An exposed phenylalanine sits in the middle of this site on the transcription antitermination protein NusB from Chloroflexota, with leucines, a tyrosine and several acidic side chains nearby. The binder is a helical miniprotein of 93 residues. Every structure and outcome here is a computed prediction, and none comes from an experiment.

Target sequence: MGVTQKPEIFTNMLRRNRSKGRSLALQTLFEIDLTKHHMDDVLGHLMVESDLDENHLKFAREIVFGVLDKKKQIDSLIAECATEREVGDLSSLDKSVLRMGILELLDFSDTPPKVVVNEAVELAKIYGSDNSYKFVNGVLGSVLQKLKIKE

Starting binder: DEYLEVIEDKLEEFVEALADGSAKILKRQVRMAIMLAKILARSKDSPEGRETLAELDELAEIVAETDTEDGEVPPENRQEFYPYFQRALERLR

Structure prediction before any mutation:
Amino acid sequence: MGVTQKPEIFTNMLRRNRSKGRSLALQTLFEIDLTKHHMDDVLGHLMVESDLDENHLKFAREIVFGVLDKKKQIDSLIAECATEREVGDLSSLDKSVLRMGILELLDFSDTPPKVVVNEAVELAKIYGSDNSYKFVNGVLGSVLQKLKIKE
Amino acid sequence: DEYLEVIEDKLEEFVEALADGSAKILKRQVRMAIMLAKILARSKDSPEGRETLAELDELAEIVAETDTEDGEVPPENRQEFYPYFQRALERLR
């Protein structure tokens, strides 16, 4: 078991530092999906309503922009990995959590993949339906395998 | 504009379920209803919308602190949550 205290300490600090940014990003992506409004407008009013510092806001903006920039690639991965459900039948919340998680796996190499998956599962527990967290966990696990990402 | 009618319909359906008494209401459903109600409130860009946003922020804190069994909201908490959604719909329609 090569796991050290450093990875556990690192994971805890990253969760605390970025969890609020991920929550803001999730809410932003959910509202964009529902309203089709531009990200600058949606993120702008959610930033006013939040009491987050600039680092959290920058992180959230990077996630939202990244998801929108790569939406076709991300949704294609969801469609390939969510074998029991059509992407169009997924709730806007489940889609938003998956889109964020996949974006982080693709573009945020400084975040360990296990942390990305755990954070997505936690968001699904907070906002999703009874089965959302299991579904999110399964899909992101399949995405890791398809992208050949080592844990 | 069309998303607003969808939101209003979903919120009306949720409020009816809250009032029903026999319906099972999950904490996650309340959180989703709050998110939808806030989208509706922001669309008004009015003093009524801003007042409703502040009340929904208060409700979100109450909901976060609400203990549940298997995610189900107890009846007394349903009675506590109901006026927030009813006022939101009344102000924003």
């Amino acid at each position: 078991m090569g796991v050290t205290q450093k990875p556990e300490i690192f994971t805890n600090m990253l969760r605390r530092n970025r969890s609020k940014g991920r929550s803001l990003a999730l809410q932003t992506l959910f509202e964009i999906d529902l309203t089709k409004h531009h990200m600058d407008d949606v993120l702008g009013h959610l930033m006013v309503e939040s009491d987050l510092d600039e680092n959290h806001l920058k992180f959230a903006r990077e996630i939202v922009f990244g998801v929108l920039d790569k939406k076709k690639q991300i949704d294609s991965l969801i469609a390939e990995c969510a074998t029991e459900r059509e992407v169009g039948d997924l709730s806007s919340l489940d889609k938003s959590v998956l889109r964020m998680g996949i974006l982080e796996l693709l573009d945020f190499s400084d975040t360990p993949p296990k942390v990305v998956v755990n954070e997505a599962v936690e968001l699904a527990k907070i906002y999703g339906s009874d089965n959302s967290y299991k579904f999110v966990n399964g899909v992101l696990g399949s995405v890791l395998q398809k992208l050949k990402i080592k844990e | 504009d069309e998303y607003l009618e969808v939101i209003e319909d979903k919120l009306e359906e949720f409020v009816e379920a809250l009032a029903d008494g026999s319906a099972k209401i999950l904490k996650r459903q309340v959180r989703m209803a709050i998110m939808l109600a806030k989208i509706l409130a922001r669309s008004k860009d009015s003093p009524e919308g801003r007042e409703t946003l502040a009340e929904l922020d208060e409700l979100a804190e109450i909901v976060a602190e609400t203990d549940t069994e298997d995610g189900e909201v107890p009846p007394e908490n349903r009675q506590e949550f109901y006026p927030y959604f009813q006022r939101a719909l009344e102000r924003l329609r």

That phenylalanine is the target's F30, and the binder covers it with M32, M35 and L36, all on helix 2. This helix supplies most of the starting interface, with Y3 contributing from helix 1. Each candidate is built on the incumbent, the best design so far, and compared with it.

The first candidate is R42H, in helix 2. The arginine forms salt bridges with the target's E31 and E49 and a hydrogen bond with H45. The candidate ranks worse. Histidine still lies against H45 and hydrogen-bonds to E49, but both salt bridges are gone, probably because it is shorter and mostly uncharged.

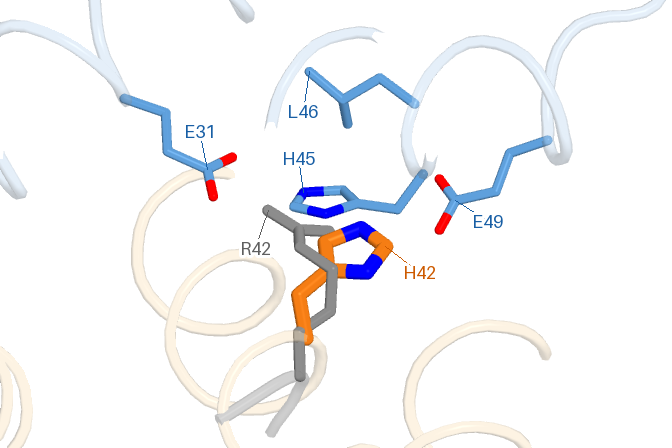
R42H is shown with the old side chain in gray, the new one in orange, and target residues E31, H45, L46 and E49 in blue. Only one of the repeated predictions is pictured each time, with dashes for its possible hydrogen bonds; only those that persist from model to model count as bonds in the text.

R31Y/M32I/M35Q alters the middle of helix 2. R31 hydrogen-bonds to the backbone of the target's I126, M32 rests on F30 and L93, and M35 meets Q27, F30 and Y127. Predicted affinity is far lower. The binder cannot be placed reliably, so its new contacts are unknown. Losing two flexible, nonpolar side chains around F30 is a plausible cause, though no single substitution can be blamed.

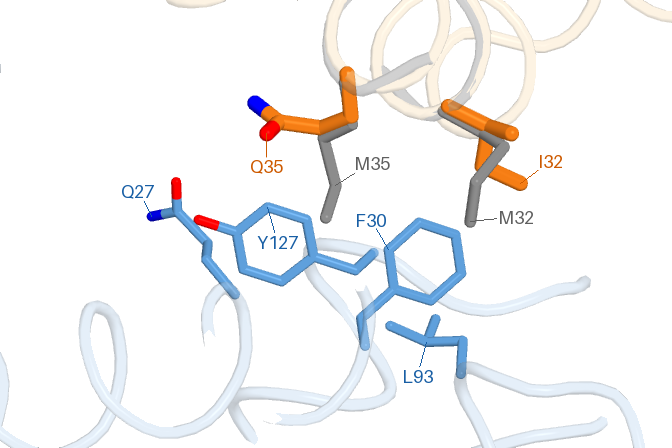
M32I and M35Q are overlaid on the earlier pose, beside target Q27, F30, L93 and Y127.

L53F replaces a helix 3 leucine that only grazes the target's E49. It comes out behind in the prediction. The ring reaches target L46 and E49, but the binder's K38 and R42 both lose their salt bridges to E49. The added packing apparently costs more than it earns.

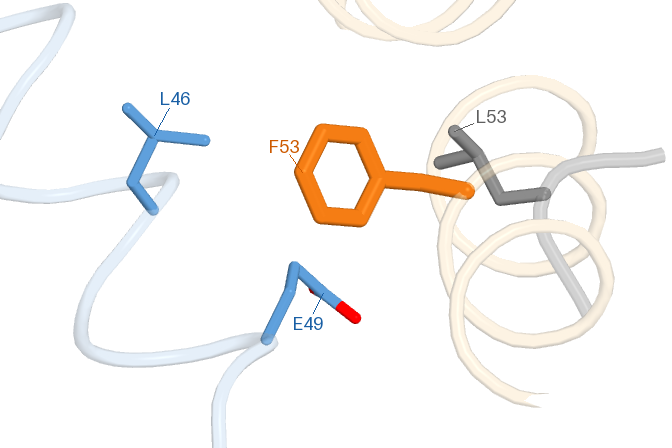
L53F appears next to target L46 and E49.

R31Q/I39T/R42W changes three helix 2 residues: R31 at the target's I126, I39 against E31, and R42 between E31 and E49. The modelled interface deteriorates sharply, leaving no trustworthy binding pose. Removing the charge at position 42 may contribute, but its effect cannot be separated from the other two.

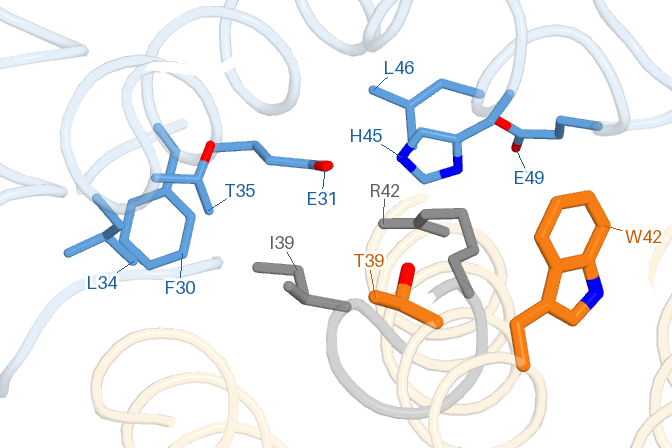
R42W and I39T are shown with target residues including F30, E31, H45 and E49.

L26K lies in the loop before helix 2, where the leucine brushes the target's D130. It is predicted to be helpful and becomes the incumbent. The lysine makes no lasting contact with the target, so contacts do not explain the gain. A charged residue may simply suit an exposed loop near an acidic surface.

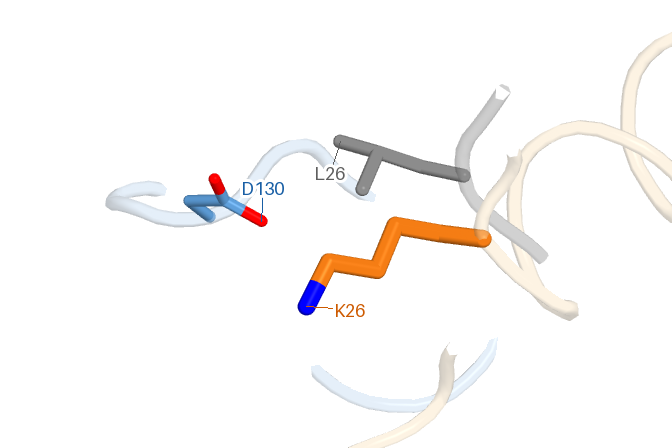
L26K is drawn with target D130.

F14L changes a helix 1 residue that has no stable contact with the target. This candidate ranks better and is carried forward. Leucine does not engage the target either, so any benefit is presumably indirect, perhaps through how the binder's helices fit together.

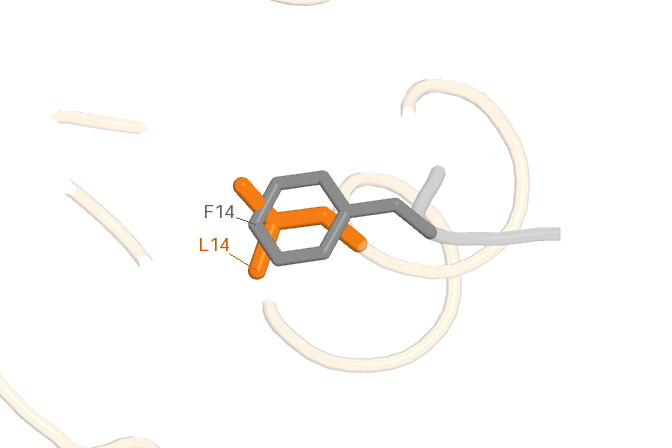
F14L is shown with no target residue close enough to draw.

R31M returns to helix 2, where the incumbent's arginine now lies against the target's I126 and Y127. Predicted affinity is higher, and the substitution is kept. Methionine touches the same pair, while the binder's M32 gains a contact with Y127. This patch seems to reward a long nonpolar side chain, which offers packing without a charged tip to accommodate.

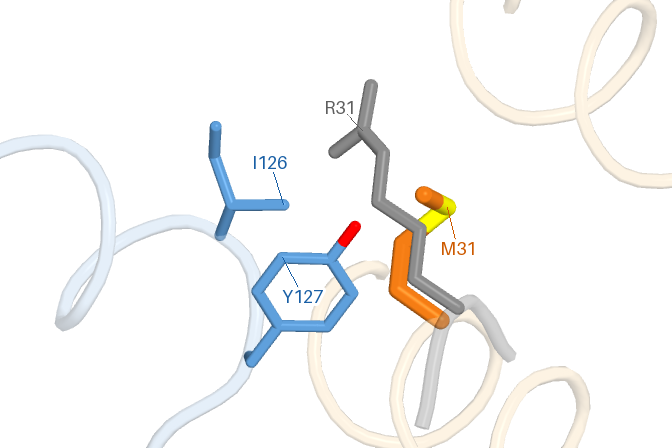
R31M appears against target I126 and Y127.

Y82A removes an aromatic ring from helix 4 that makes no persistent contact with the target. It is predicted to be harmless, ranking about level, and the incumbent stays. Alanine makes no such contact either, consistent with a position that matters little to the interface.

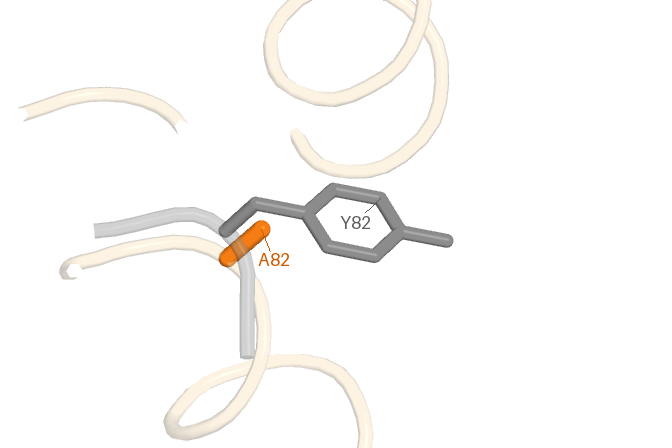
Y82A is shown without target residues, as none lies nearby.

M31Q replaces the methionine that sits on the target's I126 and Y127. The modelled interface deteriorates. Glutamine keeps Y127 but loses I126. Because the two side chains are similar in length, the comparison suggests that nonpolar character is what counts here.

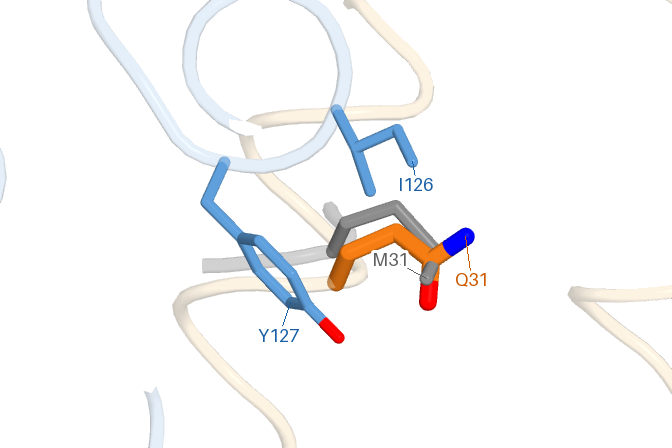
M31Q is drawn beside target I126 and Y127.

R42V exchanges the arginine that bridges the target's E31 and E49 and, in this incumbent, leans on H45 and L46. It comes out far behind in the prediction. Valine touches only H45. The binder's K38 gains a hydrogen bond to target Q27 but loses its salt bridge to E49, and M32 loses Y127. Together with R42H, this suggests that the position needs both reach and positive charge, and that it helps seat the rest of the helix.

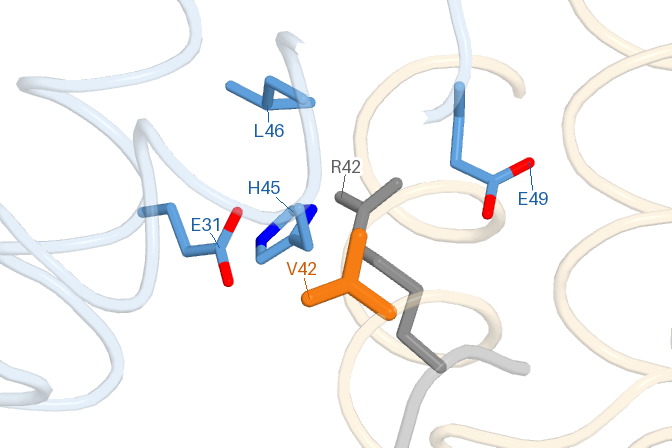
R42V is shown among target E31, H45, L46 and E49.

K26G strips the side chain from the loop lysine, which has no regular partner on the target. The candidate ranks far worse. Glycine has no partner either, and the binder's R28 loses its packing against target Y127, a small change for so large a drop. Glycine may loosen the loop leading into helix 2 in a way that neither leucine nor lysine does.

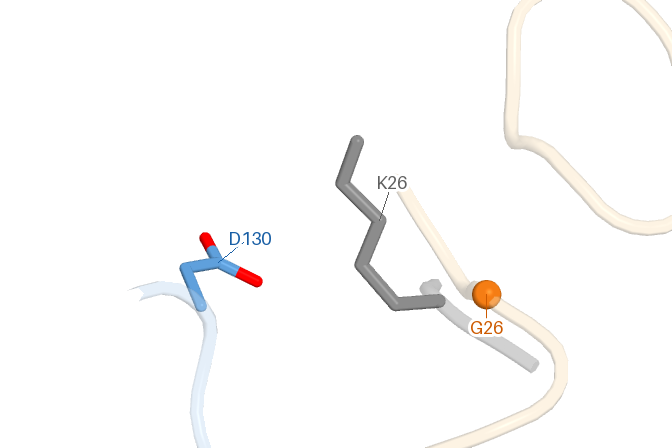
K26G appears with target D130.

V6Y/R28S/G49A spans helices 1, 2 and 3. V6 and G49 have no settled target contacts, whereas R28 lies along the target's Y127 through D130, hydrogen-bonding to the G128 backbone and forming a salt bridge with D130. The modelled interface improves, and all three substitutions enter the incumbent. Y6 now reaches target L34, S28 retains Y127 and the G128 hydrogen bond without the salt bridge, and A49 stays out of contact. The new packing on L34 could be responsible, but none of the three is tested alone.

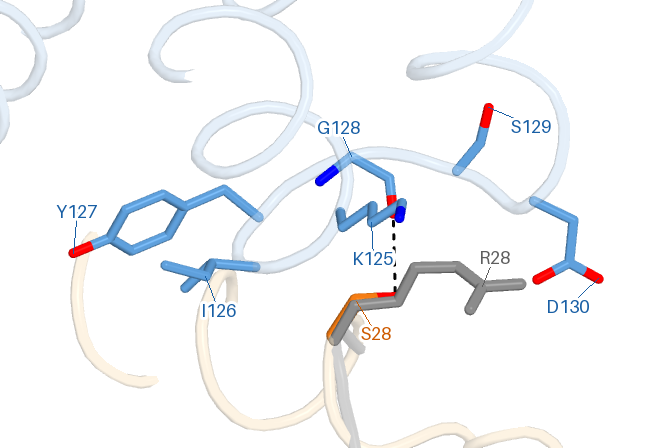
R28S is shown along the target stretch from K125 to D130.

Y3W enlarges a helix 1 tyrosine that rests on the target's L34, T35 and H37 and hydrogen-bonds to H37. Predicted affinity is essentially unchanged, so tyrosine stays. Tryptophan covers the same residues without the hydrogen bond, which suggests that a broad aromatic face can be enough.

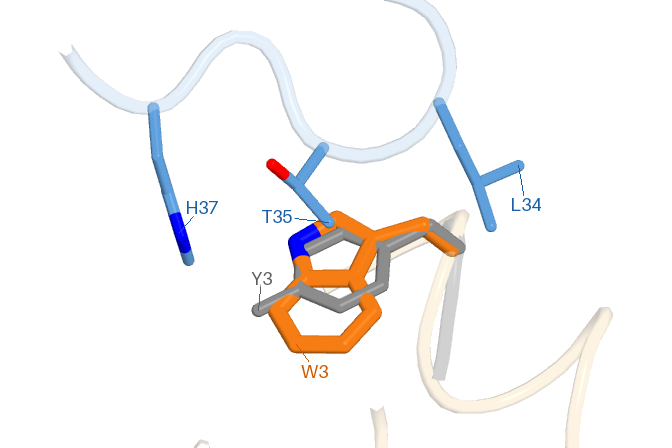
Y3W is drawn with target L34, T35 and H37.

Y3M puts a flexible chain in place of that same ring on the target's L34, T35 and H37. It is predicted to be harmful. Methionine holds only L34, and the binder's Y6 loses its own contact there. A ring at position 3 probably both covers this patch and positions helix 1.

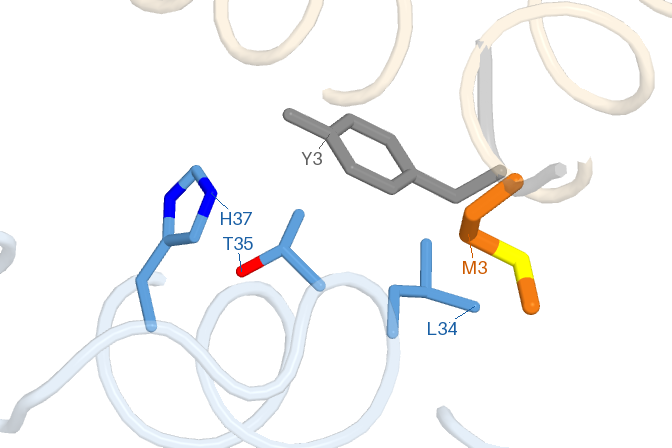
Y3M appears beside target L34, T35 and H37.

Y6K/S28N/R42M alters Y6 on the target's L34, S28 at Y127 and G128, and R42 with its salt bridges to E31 and E49. Predicted affinity is much lower, and no dependable pose emerges. The result fits the earlier replacements of R42, although the other two substitutions may share the blame.

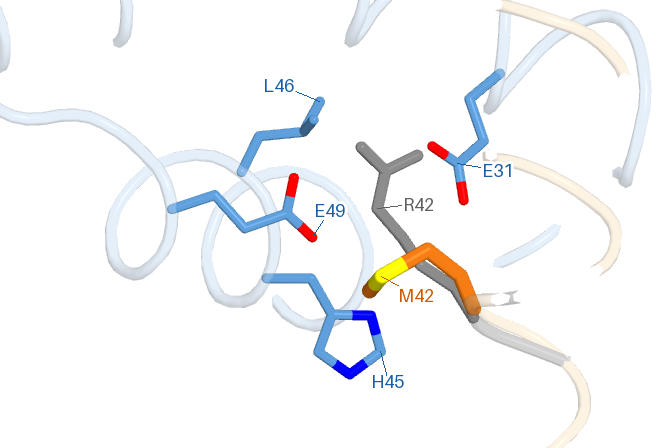
R42M is overlaid on the earlier pose, with target E31, H45, L46 and E49.

The best design overall is therefore V6Y/F14L/L26K/R28S/R31M/G49A. It ranks far better than the starting binder, and its interface is predicted with confidence.

Final binder: DEYLEYIEDKLEELVEALADGSAKIKKSQVMMAIMLAKILARSKDSPEARETLAELDELAEIVAETDTEDGEVPPENRQEFYPYFQRALERLR

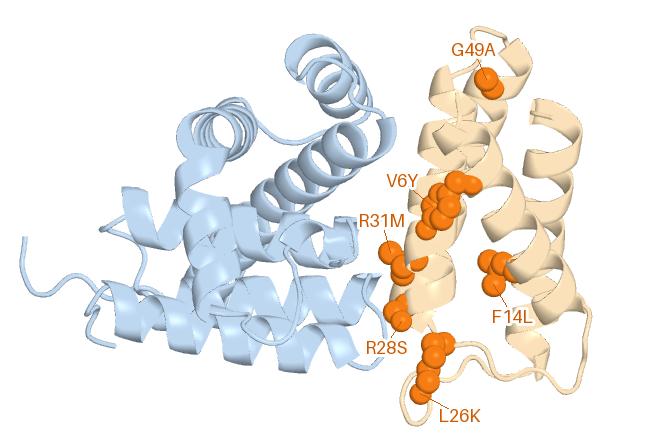
The whole final complex shows the target in pale blue and the binder in pale orange, with side chains that differ from the start as orange spheres.

For this target, the predictions favor a helix with a nonpolar centre. The binder's M32, M35, L36 and I39 surround the target's F30, and methionine at position 31 suits target I126 and Y127 better than arginine or glutamine does. At one end of that helix, R42 pairs with target E31 and E49, with K38 also reaching E49. At the other, a serine at position 28 is enough to hydrogen-bond to the target's G128 backbone.

On helix 1, the predictions favor an aromatic residue at position 3 over target L34, T35 and H37, with the binder's Y6 and I7 also resting on L34. Away from direct contact, they prefer leucine at 14 and lysine at 26. They disfavor replacing R42, putting glutamine at 31 or glycine at 26, losing the ring at 3, and adding bulk at 53 that disrupts the salt bridges to the target's E49.